# Side-chain variants of a nanobody designed against COP9 signalosome complex subunit 7b

The site on COP9 signalosome complex subunit 7b posed a problem of mixed chemistry. Its mostly helical surface placed leucine, phenylalanine and alanine beside glutamine, serine and glutamate, so a binder had to cover nonpolar groups without leaving polar ones buried and unpaired.

Target sequence: MAGEQKPSSNLLEQFILLAKGTSGSALTALISQVLEAPGVYVFGELLELANVQELAEGANAAYLQLLNLFAYGTYPDYIANKESLPELSTAQQNKLKHLTIVSLASRMKCIPYSVLLKDLEMRNLRELEDLIIEAVYTDIIQGKLDQRNQLLEVDFCIGRDIRKKDINNIVKTLHEWCDGCEAVLLGIEQQVLRANQYKENHNRTQQQVEAEVTNIKKTLKATASSSAQEMEQQLAERECPPHAEQRQPTKKMSKVKGLVSSRH

Starting nanobody (VHH) sequence: EVQLVESGGGLVKPGGSLRLSCAASGFTRSSYLTFWFRQAPGKEREFVSAIDGKGNKWYADSVKGRFTISRDNAKNSLYLQMNSLRAEDTAVYYCVTITTLLPNFFIYWGQGTLVTVSS

Modelled complex:
């Protein structure tokens, strides 16, 4: 008996100590306590114990299956197998629902209320929000509710157990993230290139318009010294630069550029 | 402060009997699951018996039929009746209680009582 028998901040260590010394069907009672205990959300070390694995060969196999479910599974998995599993206490059910939120958060930063209500088999929005508030209060997740868009935004959540077979999916996800970052970088580079091309084309067009305005002003001065003011006014208004659209369009003007830098 | 105090250990001849008691103090609730464990010199701690809040009882194969666990909730006490004692039952016996004070779980250990079985 070591001095570490005091109540400790690591409840999981104490459960493992008890489980190592416990044999036979008494393990089922201990497993039920572990699944109720607040602050215990990983179960891999318990699953590795030989006496726990031996439950598979006896009348208590359902409790080993339940421990596996809390390690790797979700509330929908429990519902799908409910008839072959022990009934959950309220505390166990709430813990599995919290673990289900953690698993959803590993796949999506913003979780729609519709997904949460369905997966947790909750019909009442207030009940869902209370469950989430409890998860935030106990530091299972950090995030916020967006009631306007009916989603949960998760900034952080606790970790769960990882199966060896899931490592390949993790590696695939990391590769996809890296590919996404590369795609964003390429997109930014292309936007900078397009912006520079647009700026160059705009400057060139502006210089052409300025040259044409200068030529028209010279023509108007020569004409106006011998003709009506009305002509000068008409030409000046037709040359208004900001919207060259009308004239443009026709076509010839301004809008014939074949470059991807079509302006606006 | 929560304490578990074991008593009833001592020296007994093979084939004899002892009754161990575990008195709880400093808390007022029934436990969900309570254990007796034992540790012989130089050996790892091993499970002896357990009882839950519903009265279900468990025994290690090595003590089945010889030991009986019981609980008196009015006295807040746990008992282990040990009959037909053998030399291999020599160990320090520990009482361990898992309790809930929602939302928290607490695991409490006694300091142990020595049982010696020898001629």
């Amino acid at each position: 008996m070591a001095g570490e028998q005091k109540p400790s901040s690591n409840l999981l260590e104490q459960f493992i100590l008890l489980a190592k010394g416990t044999s036979g069907s008494a393990l089922t009672a201990l497993i039920s306590q572990v699944l109720e205990a607040p602050g215990v959300y990983v179960f891999g070390e318990l699953l590795e114990l030989a006496n726990v694995q031996e439950l598979a060969e006896g009348a208590n196999a359902a409790y080993l299956q339940l421990l596996n479910l809390f390690a790797y599974g979700t509330y929908p998995d429990y519902i799908a197998n409910k008839e072959s599993l022990p009934e959950l206490s309220t505390a166990q059910q709430n813990k599995l629902k919290h673990l289900t939120i953690v698993s959803l958060a590993s796949r999506m930063k913003c979780i729609p209320y519709s997904v949460l209500l369905k997966d947790l088999e909750m019909r009442n929005l207030r009940e869902l929000e209370d469950l989430i508030i409890e998860a935030v209060y106990t530091d299972i997740i950090q995030g916020k509710l967006d009631q306007r868009n009916q989603l949960l935004e998760v900034d952080f959540c606790i970790g769960r157990d990882i199966r060896k077979k899931d490592i390949n999916n993790i590696v695939k996800t990391l590769h996809e993230w890296c590919d996404g970052c590369e795609a964003v970088l390429l997109g930014i580079e292309q936007q900078v290139l397009r912006a520079n091309q647009y700026k160059e084309n705009h400057n060139r067009t502006q210089q052409q318009v300025e040259a044409e305005v200068t030529n028209i002003k010279k023509t108007l001065k020569a004409t106006a010294s011998s003709s009506a003011q009305e002509m000068e006014q008409q030409l000046a208004e037709r040359e208004c630069p900001p919207h060259a659209e009308q004239r443009q369009p026709t076509k010839k003007m301004s809008k014939v550029k074949g470059l991807v830098s079509s302006r606006h | 402060e929560v304490q578990l105090v074991e008593s009833g250990g001592g020296l007994v001849k093979p084939g004899g009997s002892l009754r161990l008691s575990c008195a709880a103090s400093g808390f007022t609730r029934s436990s969900y699951l309570t254990f007796w464990f034992r540790q012989a010199p130089g050996k790892e701690r091993e499970f002896v018996s357990a009882i839950d809040g519903k009265g279900n009882k468990w025994y290690a194969d090595s003590v089945k039929g010889r030991f009986t666990i019981s609980r008196d909730n009015a006295k807040n006490s746990l008992y282990l009746q040990m009959n037909s004692l053998r030399a291999e039952d020599t160990a320090v016996y520990y009482c361990v209680t898992i309790t809930t004070l929602l939302p928290n779980f607490f695991i409490y250990w006694g300091q142990g009582t020595l049982v010696t079985v020898s001629s």

All structures and binding outcomes described here were computed, not measured. Each trial was compared with the baseline, the best design up to that point. Residues are numbered sequentially along each chain, without an antibody scheme, and every mutation was made in the binder.

## 1. Ile107Leu

Binder Ile107, in CDR3, lay against target Leu11, Gln14, Phe15 and Leu18. Ile107Leu was predicted to come out far behind the baseline, and the variant could not be placed reliably on the target. Because the two side chains are isomers, shape probably mattered beyond hydrophobicity.

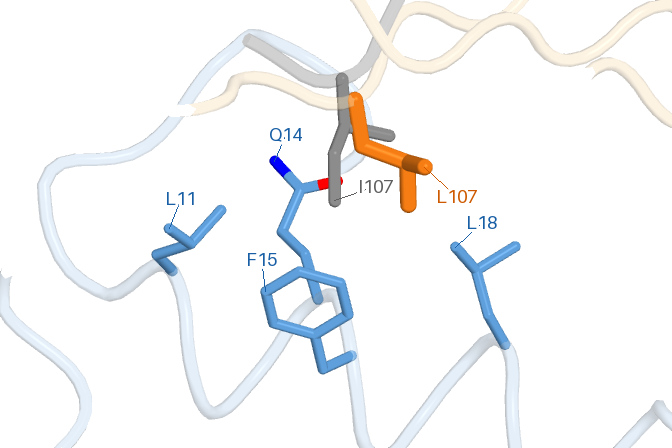
Ile107Leu laid onto the baseline pose, with the old side chain gray, the new one orange, and target Leu11, Gln14, Phe15 and Leu18 blue. Here and below, any dashes link polar atoms that lie close in one sampled model; a bond that most other predictions lack is treated as absent in the text.

## 2. Pro103Tyr

Binder Pro103, in CDR3, only grazed target Pro38. Introduced here, tyrosine was a neutral change for predicted binding. Its ring made the same marginal contact, apparently adding little buried surface.

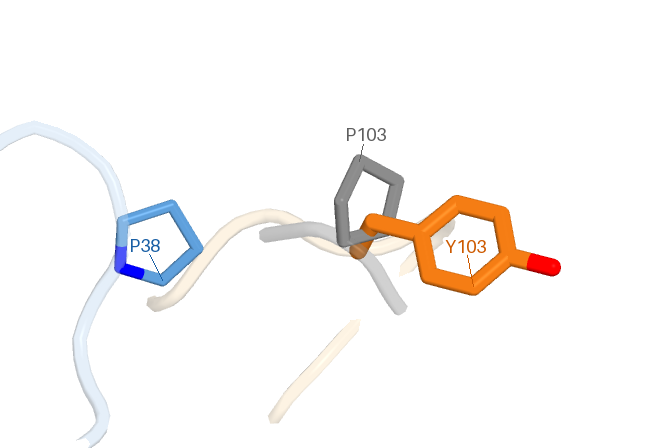
Pro103Tyr beside target Pro38.

## 3. Pro103Met

The same proline, at the fringe of target Pro38, was changed to methionine. This variant was about equal to the baseline in modelled binding. The flexible chain likewise only brushed that target residue.

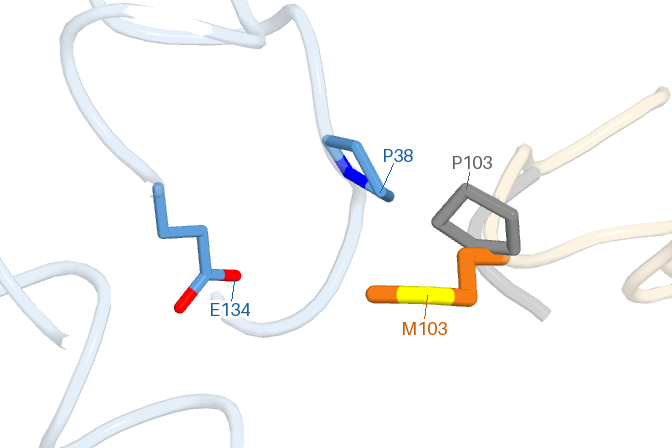
Pro103Met with target Pro38 and Glu134.

## 4. Leu33Met

Binder Leu33, in CDR1, touched target Ala29 and Gln33. Leu33Met gave approximate parity in predicted affinity. Methionine kept only the alanine contact, while packing against target Gly21 passed from binder Phe37 to Phe47, a rearrangement that seemed tolerable.

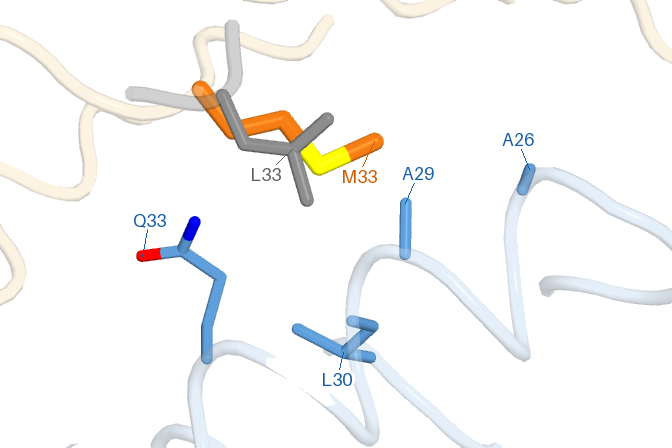
Leu33Met with target Ala26, Ala29, Leu30 and Gln33.

## 5. Trp58Phe

Binder Trp58, in CDR2, covered target Ser25, Ala26 and Ala29. With Trp58Phe introduced, predicted affinity rose, and the mutation was carried forward. Phenylalanine covered the same residues, while binder Trp109 lost contact with target Gln5. The smaller ring may have sat more comfortably over these short side chains, although the contacts alone did not explain the gain.

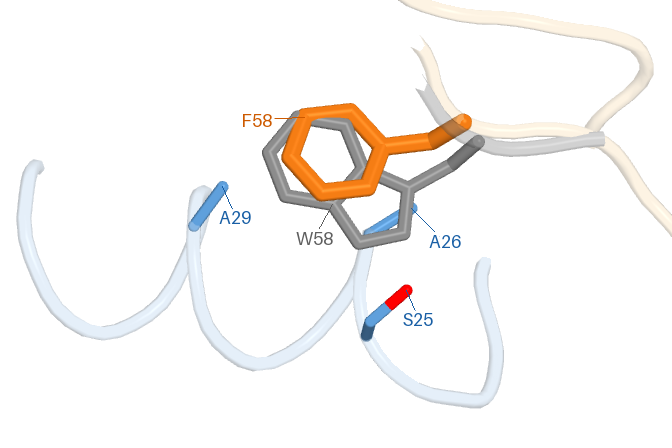
Trp58Phe with target Ser25, Ala26 and Ala29.

## 6. Phe35Arg

Binder Phe35, in CDR1, rested on target Leu18 and Leu30. For Phe35Arg, computed affinity was sharply down. No dependable binding arrangement emerged, plausibly because a charged group was costly to bury against leucines.

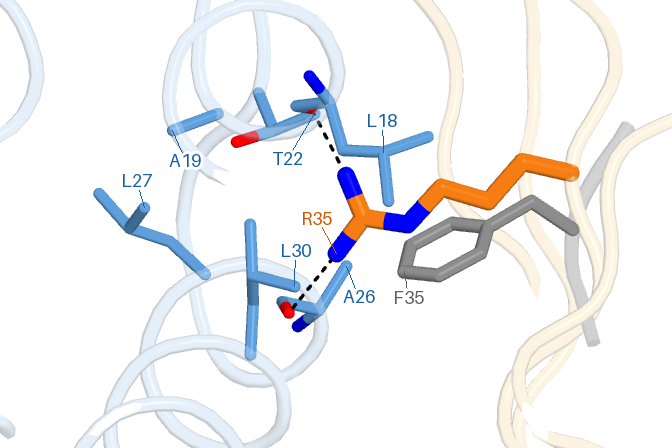
Phe35Arg with target residues including Leu18, Thr22, Leu27 and Leu30.

## 7. Phe35Tyr

Tyrosine added a hydroxyl to the same ring over target Leu18 and Leu30. Phe35Tyr was expected to come out level with the baseline. The binder shifted: Tyr35 retained only target Leu18, and binder Phe37 left target Gly21. An uncharged aromatic ring appeared sufficient despite the altered packing.

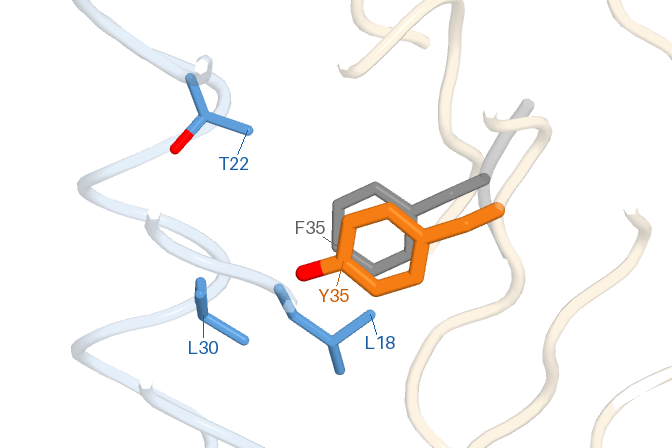
Phe35Tyr with target Leu18, Thr22 and Leu30.

## 8. Phe106Tyr

Binder Phe106, in CDR3, had no consistent partner on the target. Substituting tyrosine was neutral for predicted binding. The new residue reached target Pro7, a contact perhaps too peripheral to matter.

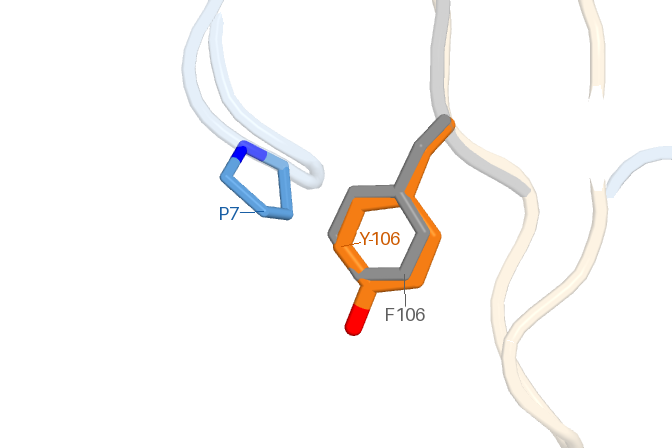
Phe106Tyr beside target Pro7.

## 9. Pro103Gly

Glycine replaced the CDR3 proline that skimmed target Pro38. The Pro103Gly variant was a stronger predicted binder and became the baseline, with Phe58 retained. Contact at position 103 remained marginal, but binder framework Arg45 now met target Gln5. Glycine permits backbone angles unfavorable to other residues, which may have let the loop settle better.

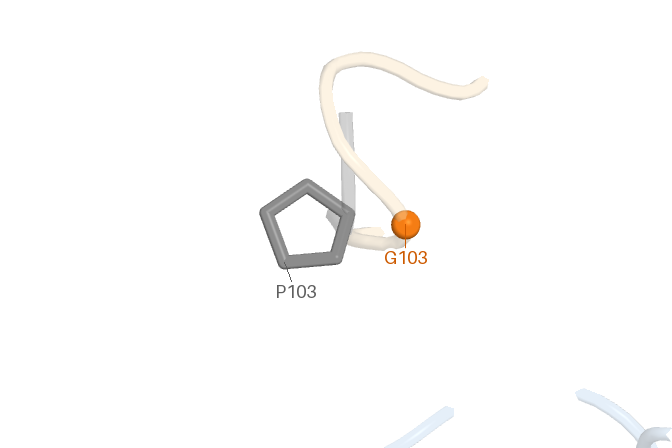
Pro103Gly, with no target residue near enough to be drawn.

## 10. Gly103Met

Methionine replaced the new glycine, which scarcely reached target Pro38. Gly103Met brought a loss of predicted affinity. The longer side chain engaged the target no better, and binder Arg45 lost target Gln5. As methionine and tyrosine had both matched proline, the advantage seemed particular to glycine rather than to removing proline.

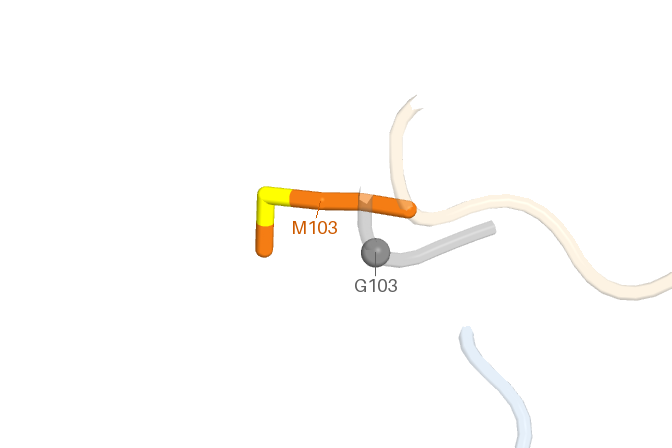
Gly103Met, with no target residue close enough to appear.

## 11. Ile107Tyr

Tyrosine was placed where binder Ile107 met target Leu11, Gln14, Phe15 and Leu18. With this mutation, modelled affinity fell steeply. The complex was too uncertain to assign contacts, but the bulky phenol probably exceeded the available space.

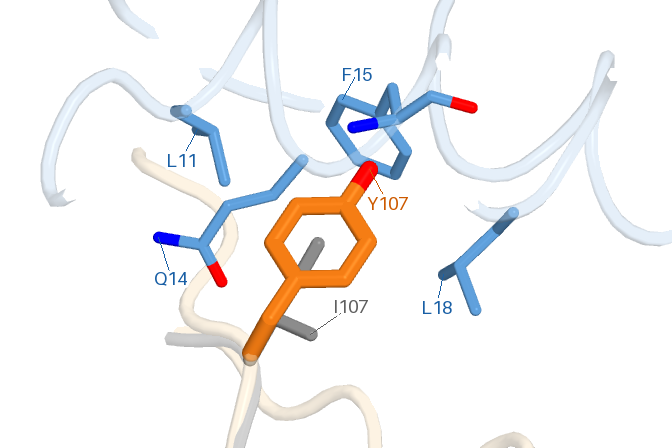
Ile107Tyr laid onto the baseline pose, with target Leu11, Gln14, Phe15 and Leu18.

## 12. Phe105Tyr

Binder Phe105, in CDR3, lay across target Gln33, Glu36, Ala37 and Pro38. For Phe105Tyr, computed affinity was essentially flat. On the target, tyrosine exchanged Gln33 for Leu11, kept the other contacts and hydrogen-bonded to Glu36. Binder Arg45 also lost target Gln5. The new bond may merely have repaid the cost of stripping water from its partners.

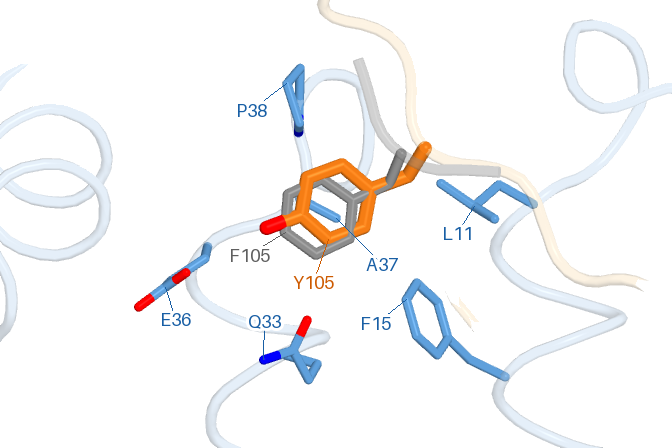
Phe105Tyr with target Leu11, Phe15, Gln33, Glu36, Ala37 and Pro38.

## 13. Phe58Arg

Binder Phe58 covered target Ser25, Ala26 and Ala29. Phe58Arg was predicted to finish far behind the baseline. The binder moved, its arginine missed target Ala29, and its Phe35 picked up target Thr22. This uncharged patch had accommodated both aromatic rings but presumably offered little compensation for a charge.

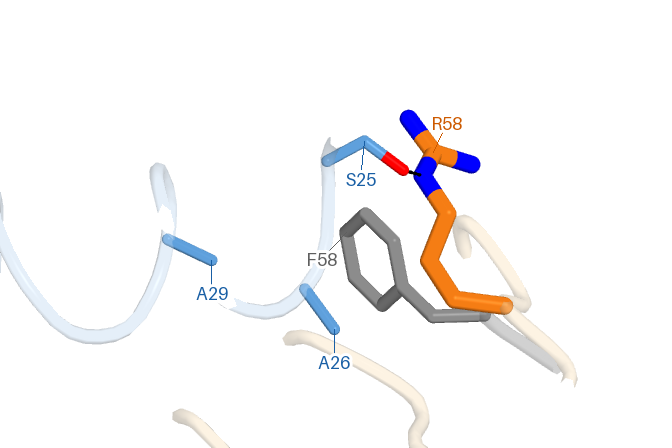
Phe58Arg with target Ser25, Ala26 and Ala29.

## 14. Ile107Thr

Threonine replaced binder Ile107 against target Leu11, Gln14, Phe15 and Leu18. The mutation was a large setback for predicted binding, and no trustworthy pose resulted. Threonine shares isoleucine's β-branching but is smaller and polar. Together with leucine and tyrosine, it suggested that this position needed branching, size and nonpolar character to match at once.

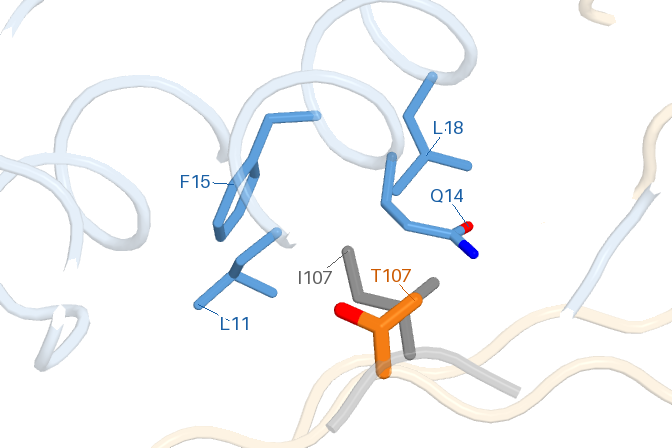
Ile107Thr laid onto the baseline pose, with target Leu11, Gln14, Phe15 and Leu18.

## 15. Tyr32Leu

Binder Tyr32, in CDR1, had touched target Gln33 in the starting design but had no persistent contact in the baseline. The Tyr32Leu variant was a far stronger predicted binder and was kept. Leucine packed against target Gln33. Elsewhere, binder Trp109 regained its starting hydrogen bond to target Gln14, binder Gln111 reached target Ala2, and binder Arg45 lost target Gln5. The compact side chain may have improved the seating of the whole binding face.

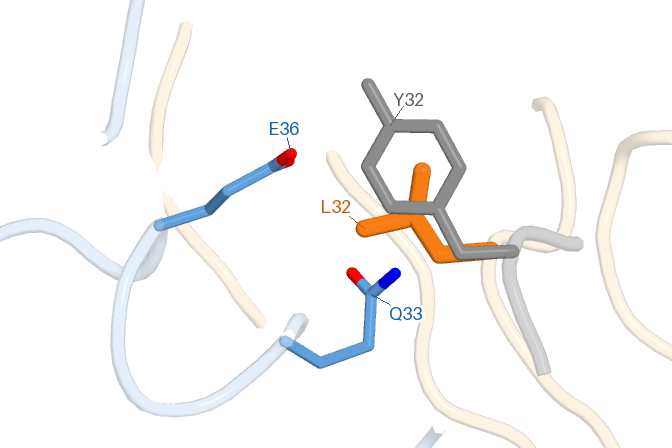
Tyr32Leu with target Gln33 and Glu36.

## The resulting design and the target's preferences

The best design was Tyr32Leu/Trp58Phe/Pro103Gly, which ranked far above the start in predicted binding and had a confidently modelled interface.

Final sequence: EVQLVESGGGLVKPGGSLRLSCAASGFTRSSLLTFWFRQAPGKEREFVSAIDGKGNKFYADSVKGRFTISRDNAKNSLYLQMNSLRAEDTAVYYCVTITTLLGNFFIYWGQGTLVTVSS

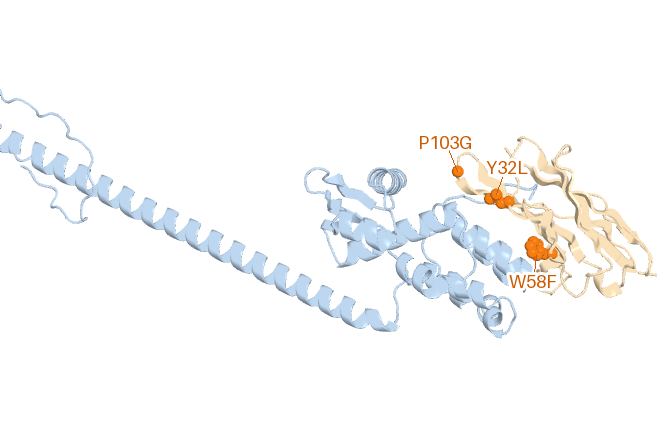
The whole final complex, with the target pale blue, the binder pale orange and the side chains changed by Tyr32Leu/Trp58Phe/Pro103Gly as orange spheres.

The predictions favored a broad nonpolar face around target Leu18, which was contacted by binder Phe35, Phe37, Val96, Ile98, Ile107 and Trp109. Hydrogen bonds joined the backbones of binder Phe47 and target Gly21, and linked binder Trp109 to target Gln14. Of these binder positions, only 35 and 107 were varied, so the case for the others rested on contacts alone.

On the binder, the models preferred isoleucine at 107, an uncharged aromatic at 35, phenylalanine at 58, leucine at 32 and glycine at 103. Methionine at 33 and tyrosine at 35, 105 or 106 were tolerated without benefit, even where a hydrogen bond was added. The predictions argued most strongly against arginine at 35 or 58, and against altering the shape, size or polarity of Ile107.